# Shaping a minibinder against a Nudix hydrolase domain

The starting design is a 93-residue minibinder that lies across a Nudix hydrolase domain-containing protein from Candidatus Kaiserbacteria.

Target sequence: MKLFVGAKALVHYKGKILLVRESDNYEEGAQSGKWDVVGGRIESSEEVRDGLVREVEEESGLSVAPVHLMGAFDGFPVIKGEKCHVVRLYFLCEATTDEVVLSKDHDEFLWIEPQNSGDLVLMDDIAEMLKAVATLISRVS

Starting design: SEKEKQIAEVVAKAKKQLLKEKFGENEEGKPVLTNEQFLRVMRVFDEGMKKVAEEEGISDEELKKRRKAFLKIIKFEKGQFVVNEEALLASSQ

Modelled complex:
Amino acid sequence: MKLFVGAKALVHYKGKILLVRESDNYEEGAQSGKWDVVGGRIESSEEVRDGLVREVEEESGLSVAPVHLMGAFDGFPVIKGEKCHVVRLYFLCEATTDEVVLSKDHDEFLWIEPQNSGDLVLMDDIAEMLKAVATLISRVS
Amino acid sequence: SEKEKQIAEVVAKAKKQLLKEKFGENEEGKPVLTNEQFLRVMRVFDEGMKKVAEEEGISDEELKKRRKAFLKIIKFEKGQFVVNEEALLASSQ
Repeated sequence: MKLFVGAKALVHYKGKILLVRESDNYEEGAQSGKWDVVGGRIESSEEVRDGLVREVEEESGLSVAPVHLMGAFDGFPVIKGEKCHVVRLYFLCEATTDEVVLSKDHDEFLWIEPQNSGDLVLMDDIAEMLKAVATLISRVS
Repeated sequence: SEKEKQIAEVVAKAKKQLLKEKFGENEEGKPVLTNEQFLRVMRVFDEGMKKVAEEEGISDEELKKRRKAFLKIIKFEKGQFVVNEEALLASSQ
């Protein structure tokens, strides 16, 4: 069984978290229509945080500082007919701007207050991570 | 042009902020910034560029390109924000 490690960024700016939505034409979009965060697969030759910062820039145009590892999740999806093990690592990241330029893999973005996500269709990991971030941000405000 | 002049002023201000930061050193002897130092420098750049975009009409694609050019001075490598001093001190001073 193939193993992949993905790093995902909870990109924070002024009390909000960046969410993105996969475009309808994205071949690997098994979760089409659900909101996700930016991030992607870590290359075998790179450190996790290096890959995270690279993927955030590629997908959103933003530069971020990785601040804190928030959680780790496992999935066993079928990708191109093959069952795979996917490990997803979520980092809280700080941005200095909200000026997003999406890659072709995503068709929409949204900056949300993490406590106000109840109407969005979220991937399961994201819903859990937003609750954790909401708790963390509420202690700072 | 007025746009290019204002962009140059933003870049110069961000470089001045970077030069005020007291660099750390990594195990290879390269100058590094903490997260807070990096964010302080980039806040100067990004806030300045936002004002220029509002006043002179810079597209989001041009802003991305300009930020990427500025970040040739600061790279995230092996978990650290490494300063390229040669790039910082080049003719764009």

The binder's helix 2 runs past target A65, E94, T96 and T97, while helix 3 meets target G61 and V101. A hairpin formed by binder strands 3 and 4 reaches the target helix carrying R49, D50 and V53.

Every structure and every effect on binding here is computed, a judgment from how a prediction model rates the interface, and nothing is measured. Each design adds substitutions to the running best, initially the starting design, and is compared with it.

## Helix 2 and its neighbors

Design 1: what happens with M42S and R43I together? Binder M42 and R43 both rest against target T96.

Result: The pair is predicted to be strongly deleterious, leaving no reliable placement for the binder. Serine may be too short to cover T96, and branched isoleucine may fit poorly, but their effects cannot be separated.

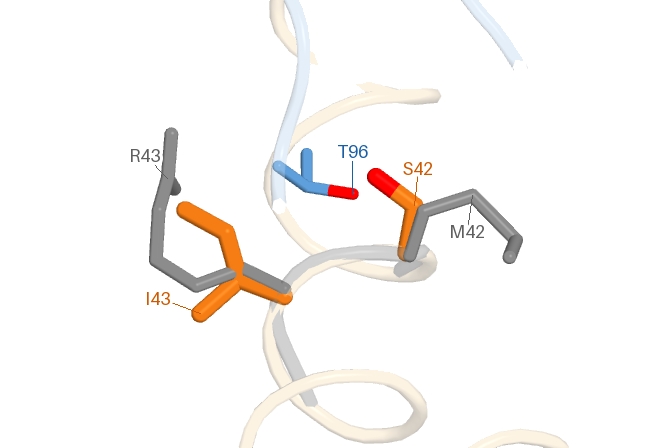
R43I and M42S overlaid on the earlier pose near target T96, with old side chains gray, new ones orange and target residues blue. These views use one predicted model apiece and draw its polar contacts as dashes; some don't hold up in repeat predictions, and the text doesn't count them.

Design 2: how does R67H fare? In helix 3, binder R67 hydrogen-bonds to the backbone of target G61.

Result: The prediction is neutral, so R67 stays. Histidine hydrogen-bonds to target E57 and S63 instead. Binder F38 and M42 also reach S63, while binder K64 gives up target G61 and gains a bond to the V101 backbone. One polar network seems to replace another of similar value.

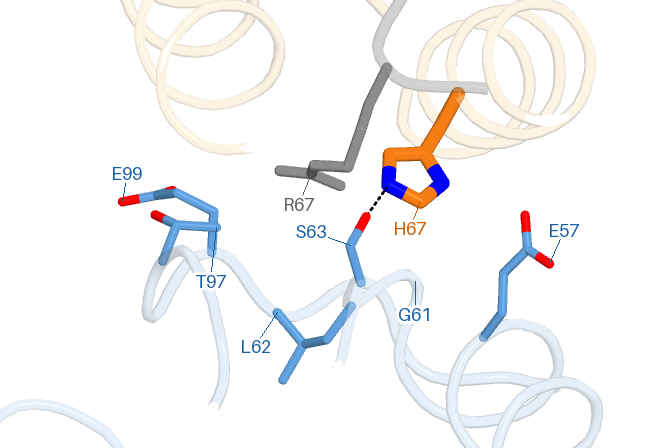
R67H among target E57, G61, S63 and their neighbors.

Design 3: what about N35L with D46Y? Binder N35 touches target A65 and hydrogen-bonds to the P66 backbone. Binder D46 hydrogen-bonds to target T96 and touches T97.

Result: This combination is predicted to be strongly deleterious, and the binder's position becomes uncertain. Leucine's side chain cannot hydrogen-bond and tyrosine is much larger than aspartate, so either could be responsible.

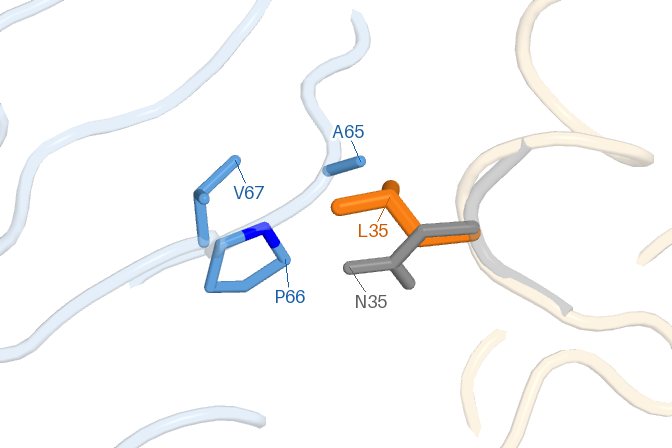
N35L overlaid on the earlier pose beside target A65, P66 and V67.

Design 4: what do D46N and K64P do? Binder D46 holds target T96 and T97, and binder K64 lies against target G61 and V101.

Result: Together they are predicted to be deleterious. Asparagine keeps the aspartate's contacts, but proline retains only V101, and binder L39 slips off target A65 and T96. A proline distorting helix 3 is a plausible cause, though neither substitution is isolated.

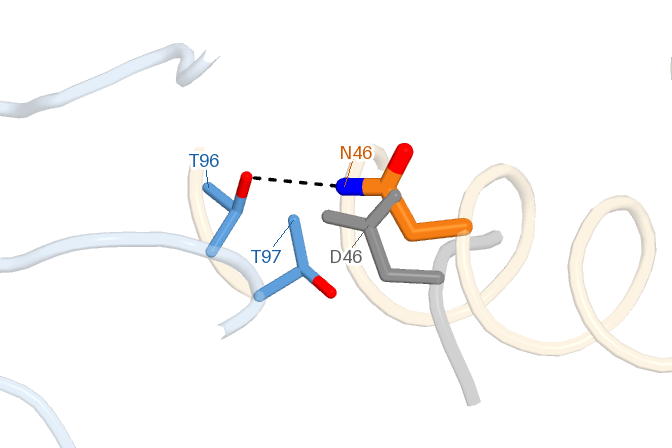
D46N next to target T96 and T97.

Design 5: how do L39R and K78I play out? Binder L39 nestles among target A65, E94 and T96, and the backbone of binder K78 hydrogen-bonds to target D50.

Result: A strongly deleterious effect is predicted, with no dependable docking. Arginine may be ill suited to the leucine's snug site, or isoleucine may strain the hairpin loop.

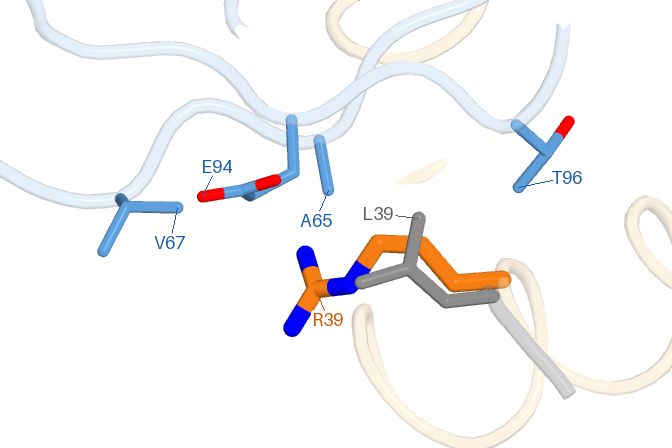
L39R overlaid on the earlier pose by target A65, V67, E94 and T96.

## The hairpin loop and the helical contacts

Design 6: what follows from G79R? Binder G79, in the hairpin loop, makes a backbone hydrogen bond to target D50.

Result: The substitution is predicted to be deleterious. Arginine keeps that bond, forms a salt bridge with target E47 and touches R49, so the contacts don't explain the loss. The turn may need a backbone shape that glycine adopts more easily.

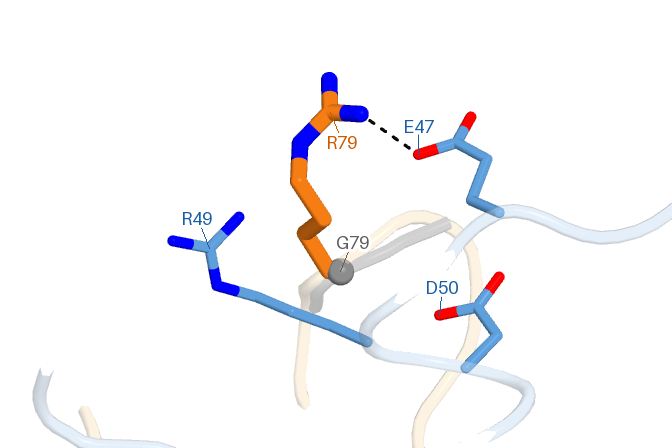
G79R with target E47, R49 and D50.

Design 7: what does R67F do? Binder R67 donates a hydrogen bond to the target G61 backbone.

Result: Phenylalanine is predicted to be strongly deleterious, and no clear binding arrangement emerges. Since histidine is tolerated here, the likely problem is a bulky ring that cannot hydrogen-bond. The site appears to want a polar partner.

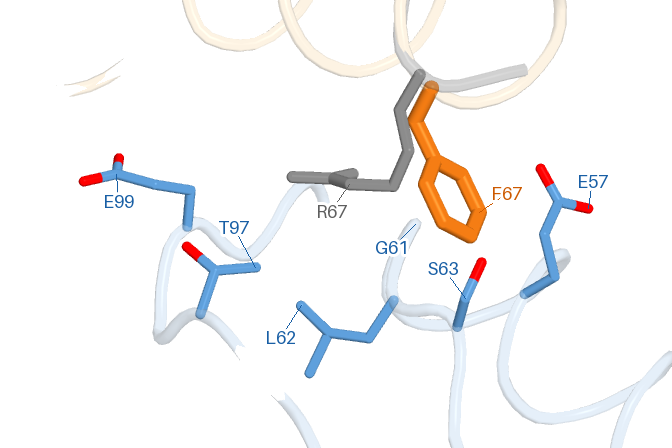
R67F overlaid on the earlier pose near target E57, G61 and S63.

Design 8: how about D46P? Binder D46 reaches target T96 and T97 from within helix 2.

Result: This is predicted to be strongly deleterious, with the binder no longer firmly placed. Proline cannot make the side-chain bond to T96 and probably kinks the helix too.

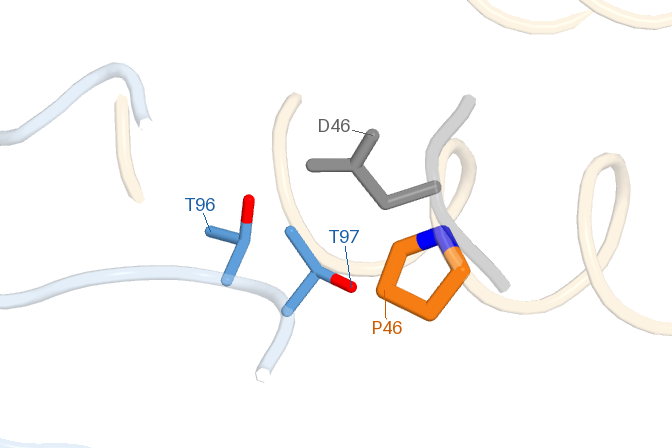
D46P overlaid on the earlier pose at target T96 and T97.

Design 9: what comes of R43L? Binder R43 leans on target T96 without hydrogen-bonding to it.

Result: Leucine is predicted to be beneficial and joins the running best. It touches the same threonine, plausibly covering it without the cost of a flexible, charged side chain. Design 1 also put a nonpolar residue here, so its loss may stem from M42S or from isoleucine's shape.

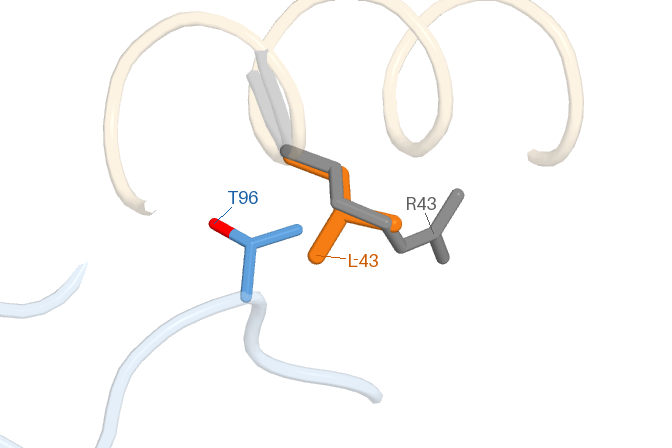
R43L against target T96.

## Helix 3 and the hairpin

Design 10: what is the effect of D60P? Binder D60 sits near target E99, and both are negatively charged.

Result: The prediction is beneficial, and P60 is carried forward. Proline only grazes target E99, V100 and V101, so relief of charge repulsion is a likelier explanation than new packing. The position is also near the start of helix 3, where proline fits far more easily than in mid-helix.

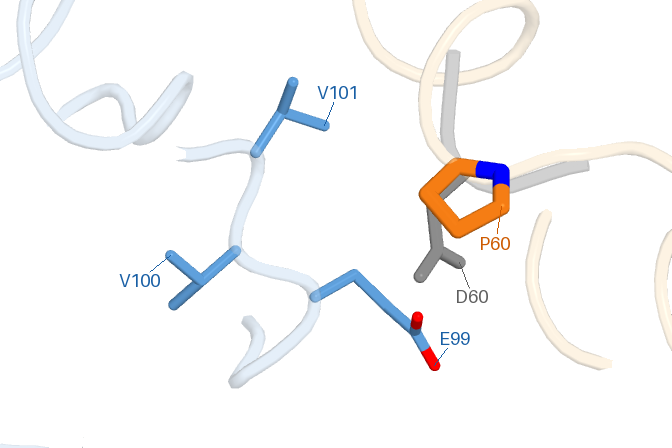
D60P near target E99, V100 and V101.

Design 11: what about K64R with F76Y? Binder K64 contacts target G61 and V101. Binder F76, on strand 3, lies over target R49, D50, V53 and P66.

Result: The pair is predicted to be beneficial, and both enter the running best. Tyrosine preserves the ring's contacts. Arginine keeps the lysine's and adds a salt bridge and a hydrogen bond to target E57, the latter at its backbone. Binder E61 now meets target V101, and binder K68 meets E57. The bonds to E57 are an appealing explanation, but neither substitution is tested alone.

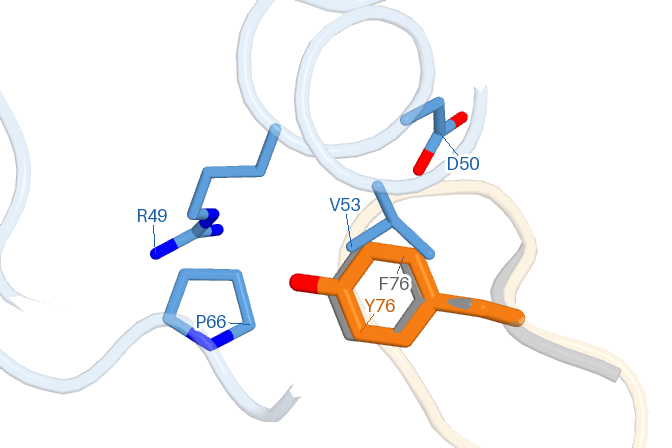
F76Y with target R49, D50, V53 and P66.

Design 12: how does K68R compare? Binder K68 now rests against target E57.

Result: It is predicted to be neutral and is not kept. Arginine forms a salt bridge with E57, which may add little because binder R64 already pairs with that glutamate.

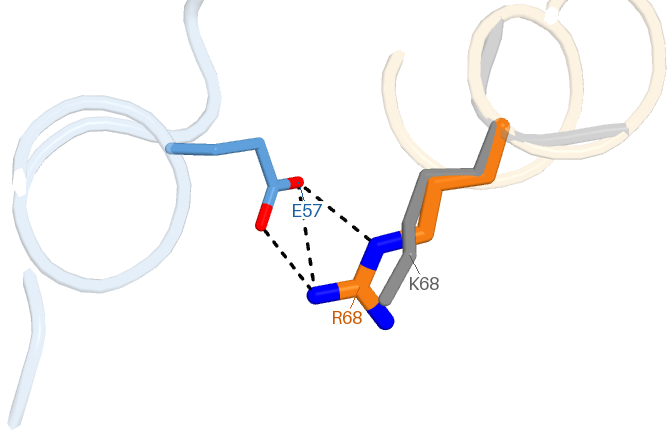
K68R beside target E57.

Design 13: what happens with L43Y and K78M? Binder L43 covers target T96. Binder K78 touches target E47 and bonds through its backbone to D50.

Result: The predicted effect is strongly deleterious. The binder adopts a different pose, in which neither new residue consistently touches the target. Tyrosine may crowd T96, or methionine may forfeit a useful positive charge near E47.

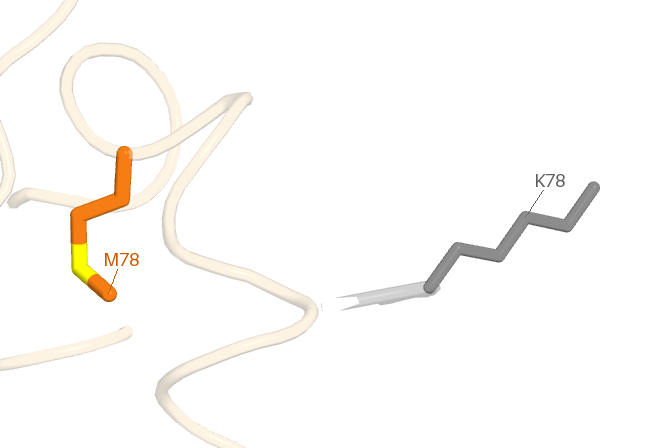
K78M with the old binder overlaid on the new pose, and no target residue near enough to draw.

Design 14: what does E77D do? Binder E77, on strand 3, only brushes target D50.

Result: Shortening this acid is predicted to be neutral, and E77 remains. Aspartate puts its negative charge near D50, apparently at little cost in this marginal position.

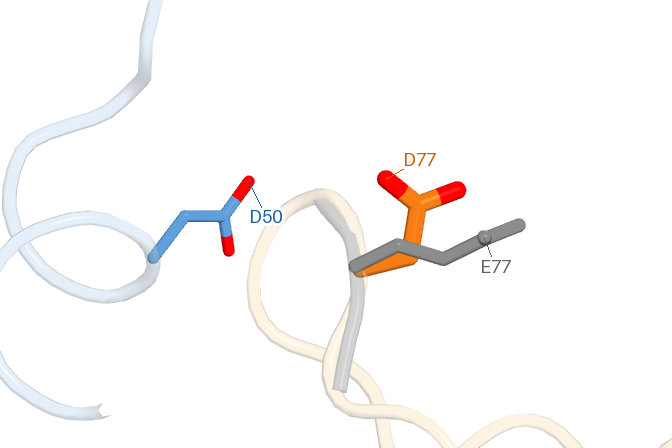
E77D near target D50.

Design 15: how does L71S fare? Binder L71, in helix 3, makes glancing contact with target S63.

Result: Serine is predicted to be strongly deleterious. It still skims S63, while binder E61 loses target V101. Such small contact changes hardly explain the drop, and leucine may instead support the binder's own fold.

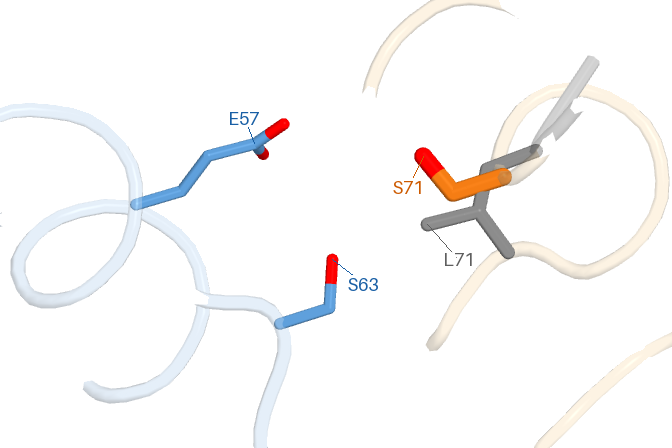
L71S with target E57 and S63.

Design 16: what about L71A with Y76E? Binder L71 lightly touches target S63, and binder Y76 spans target R49, D50, V53 and P66.

Result: These are predicted to be strongly deleterious, yielding no trustworthy pose. Glutamate replaces a broad ring with an acid near D50, but design 15 suggests that shrinking L71 could be enough by itself.

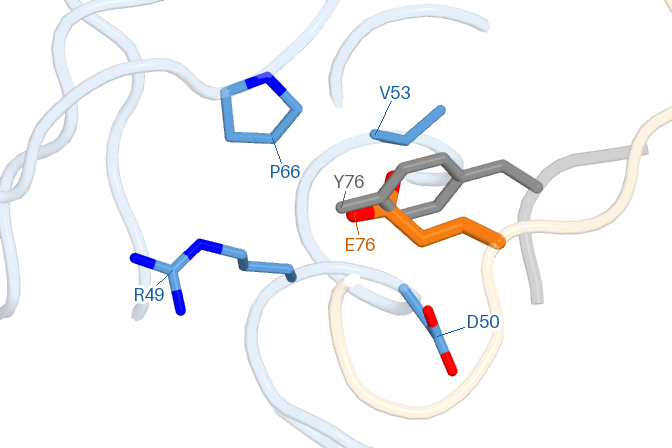
Y76E with target R49, D50, V53 and P66.

## Along the face of helix 2

Design 17: what follows from D46H? Binder D46 hydrogen-bonds to target T96 and fits against both T96 and T97.

Result: Histidine is predicted to be strongly deleterious. It retains only T97, while binder L43 loses target T96 and binder E61 loses target V101. The ring seems too large to reproduce the aspartate's close fit.

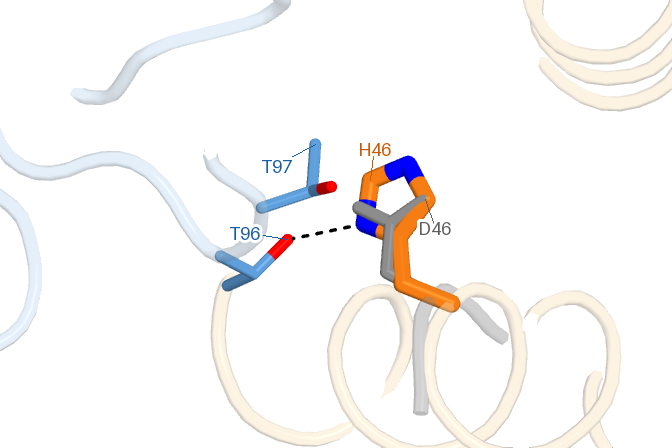
D46H at target T96 and T97.

Design 18: what does D46Y do alone? It replaces the same binder aspartate at target T96 and T97.

Result: Again the prediction is strongly deleterious, with no settled position for the binder. This supports a size limit at position 46 and suggests D46Y could account for design 3, leaving N35L unresolved.

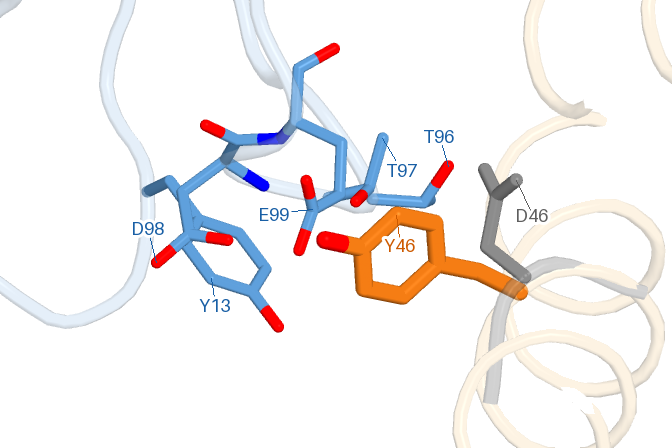
D46Y overlaid on the earlier pose near target Y13, T96, T97, D98 and E99.

Design 19: how about F38M? Binder F38 sits at the fringe of target S63, V64 and A65.

Result: Methionine is predicted to be strongly deleterious. It grazes only S63, and binder E61 parts from target V101. The lost contacts seem too light to explain this, so the ring may be bracing the binder itself.

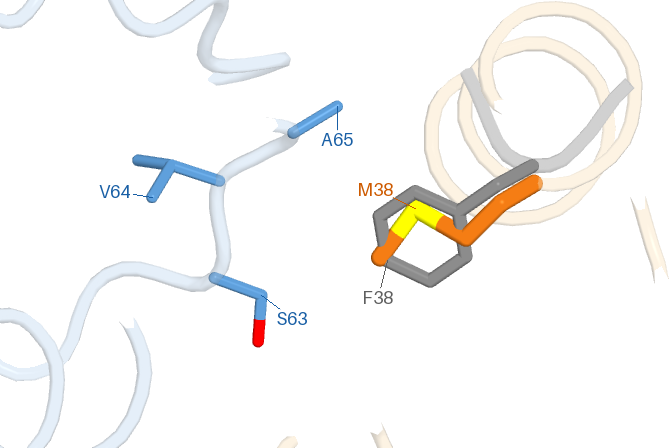
F38M beside target S63, V64 and A65.

## What this target wants from a binder

The overall best is design 11, carrying R43L, D60P, K64R and F76Y. Its interface is modelled with confidence, and it is predicted to bind far better than the starting design.

Final design: SEKEKQIAEVVAKAKKQLLKEKFGENEEGKPVLTNEQFLRVMLVFDEGMKKVAEEEGISPEELRKRRKAFLKIIKYEKGQFVVNEEALLASSQ

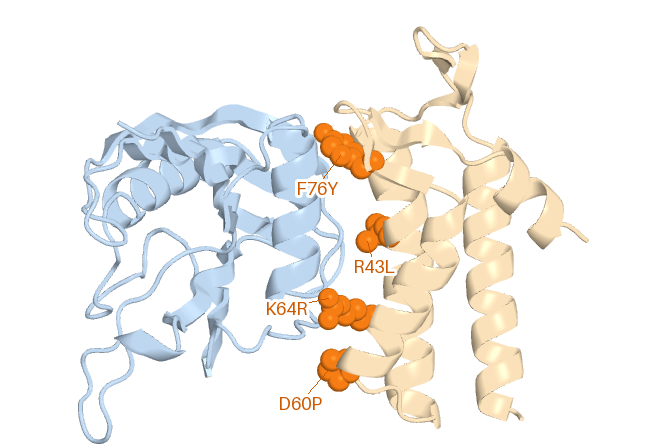
The final complex, with the target pale blue, the binder pale orange and side chains that differ from the start as orange spheres.

On helix 2, the predictions favor nonpolar cover for target T96 from binder L39, M42 and L43, with a compact hydrogen-bonding residue at 46. Aspartate serves there, and asparagine keeps its contacts but is never tested alone. Binder N35 bonds to the target P66 backbone and, with binder F81, covers target A65.

On helix 3, they favor proline over aspartate at 60, near target E99, and a hydrogen-bonding side chain at 67, either arginine or histidine. Arginine at 64 engages target E57, though its predicted benefit is inseparable from F76Y. In the hairpin, the favored arrangement has an aromatic ring at 76 over target V53 and P66, with the backbones of binder K78 and G79 bonding to target D50.

The predictions argue against rings or proline at binder position 46, phenylalanine at 67 and arginine in place of G79. They also favor leaving binder F38 and L71 intact despite their light contact with the target. Finally, extra salt bridges are no guarantee of better predicted binding, as G79R and K68R each add one without a gain.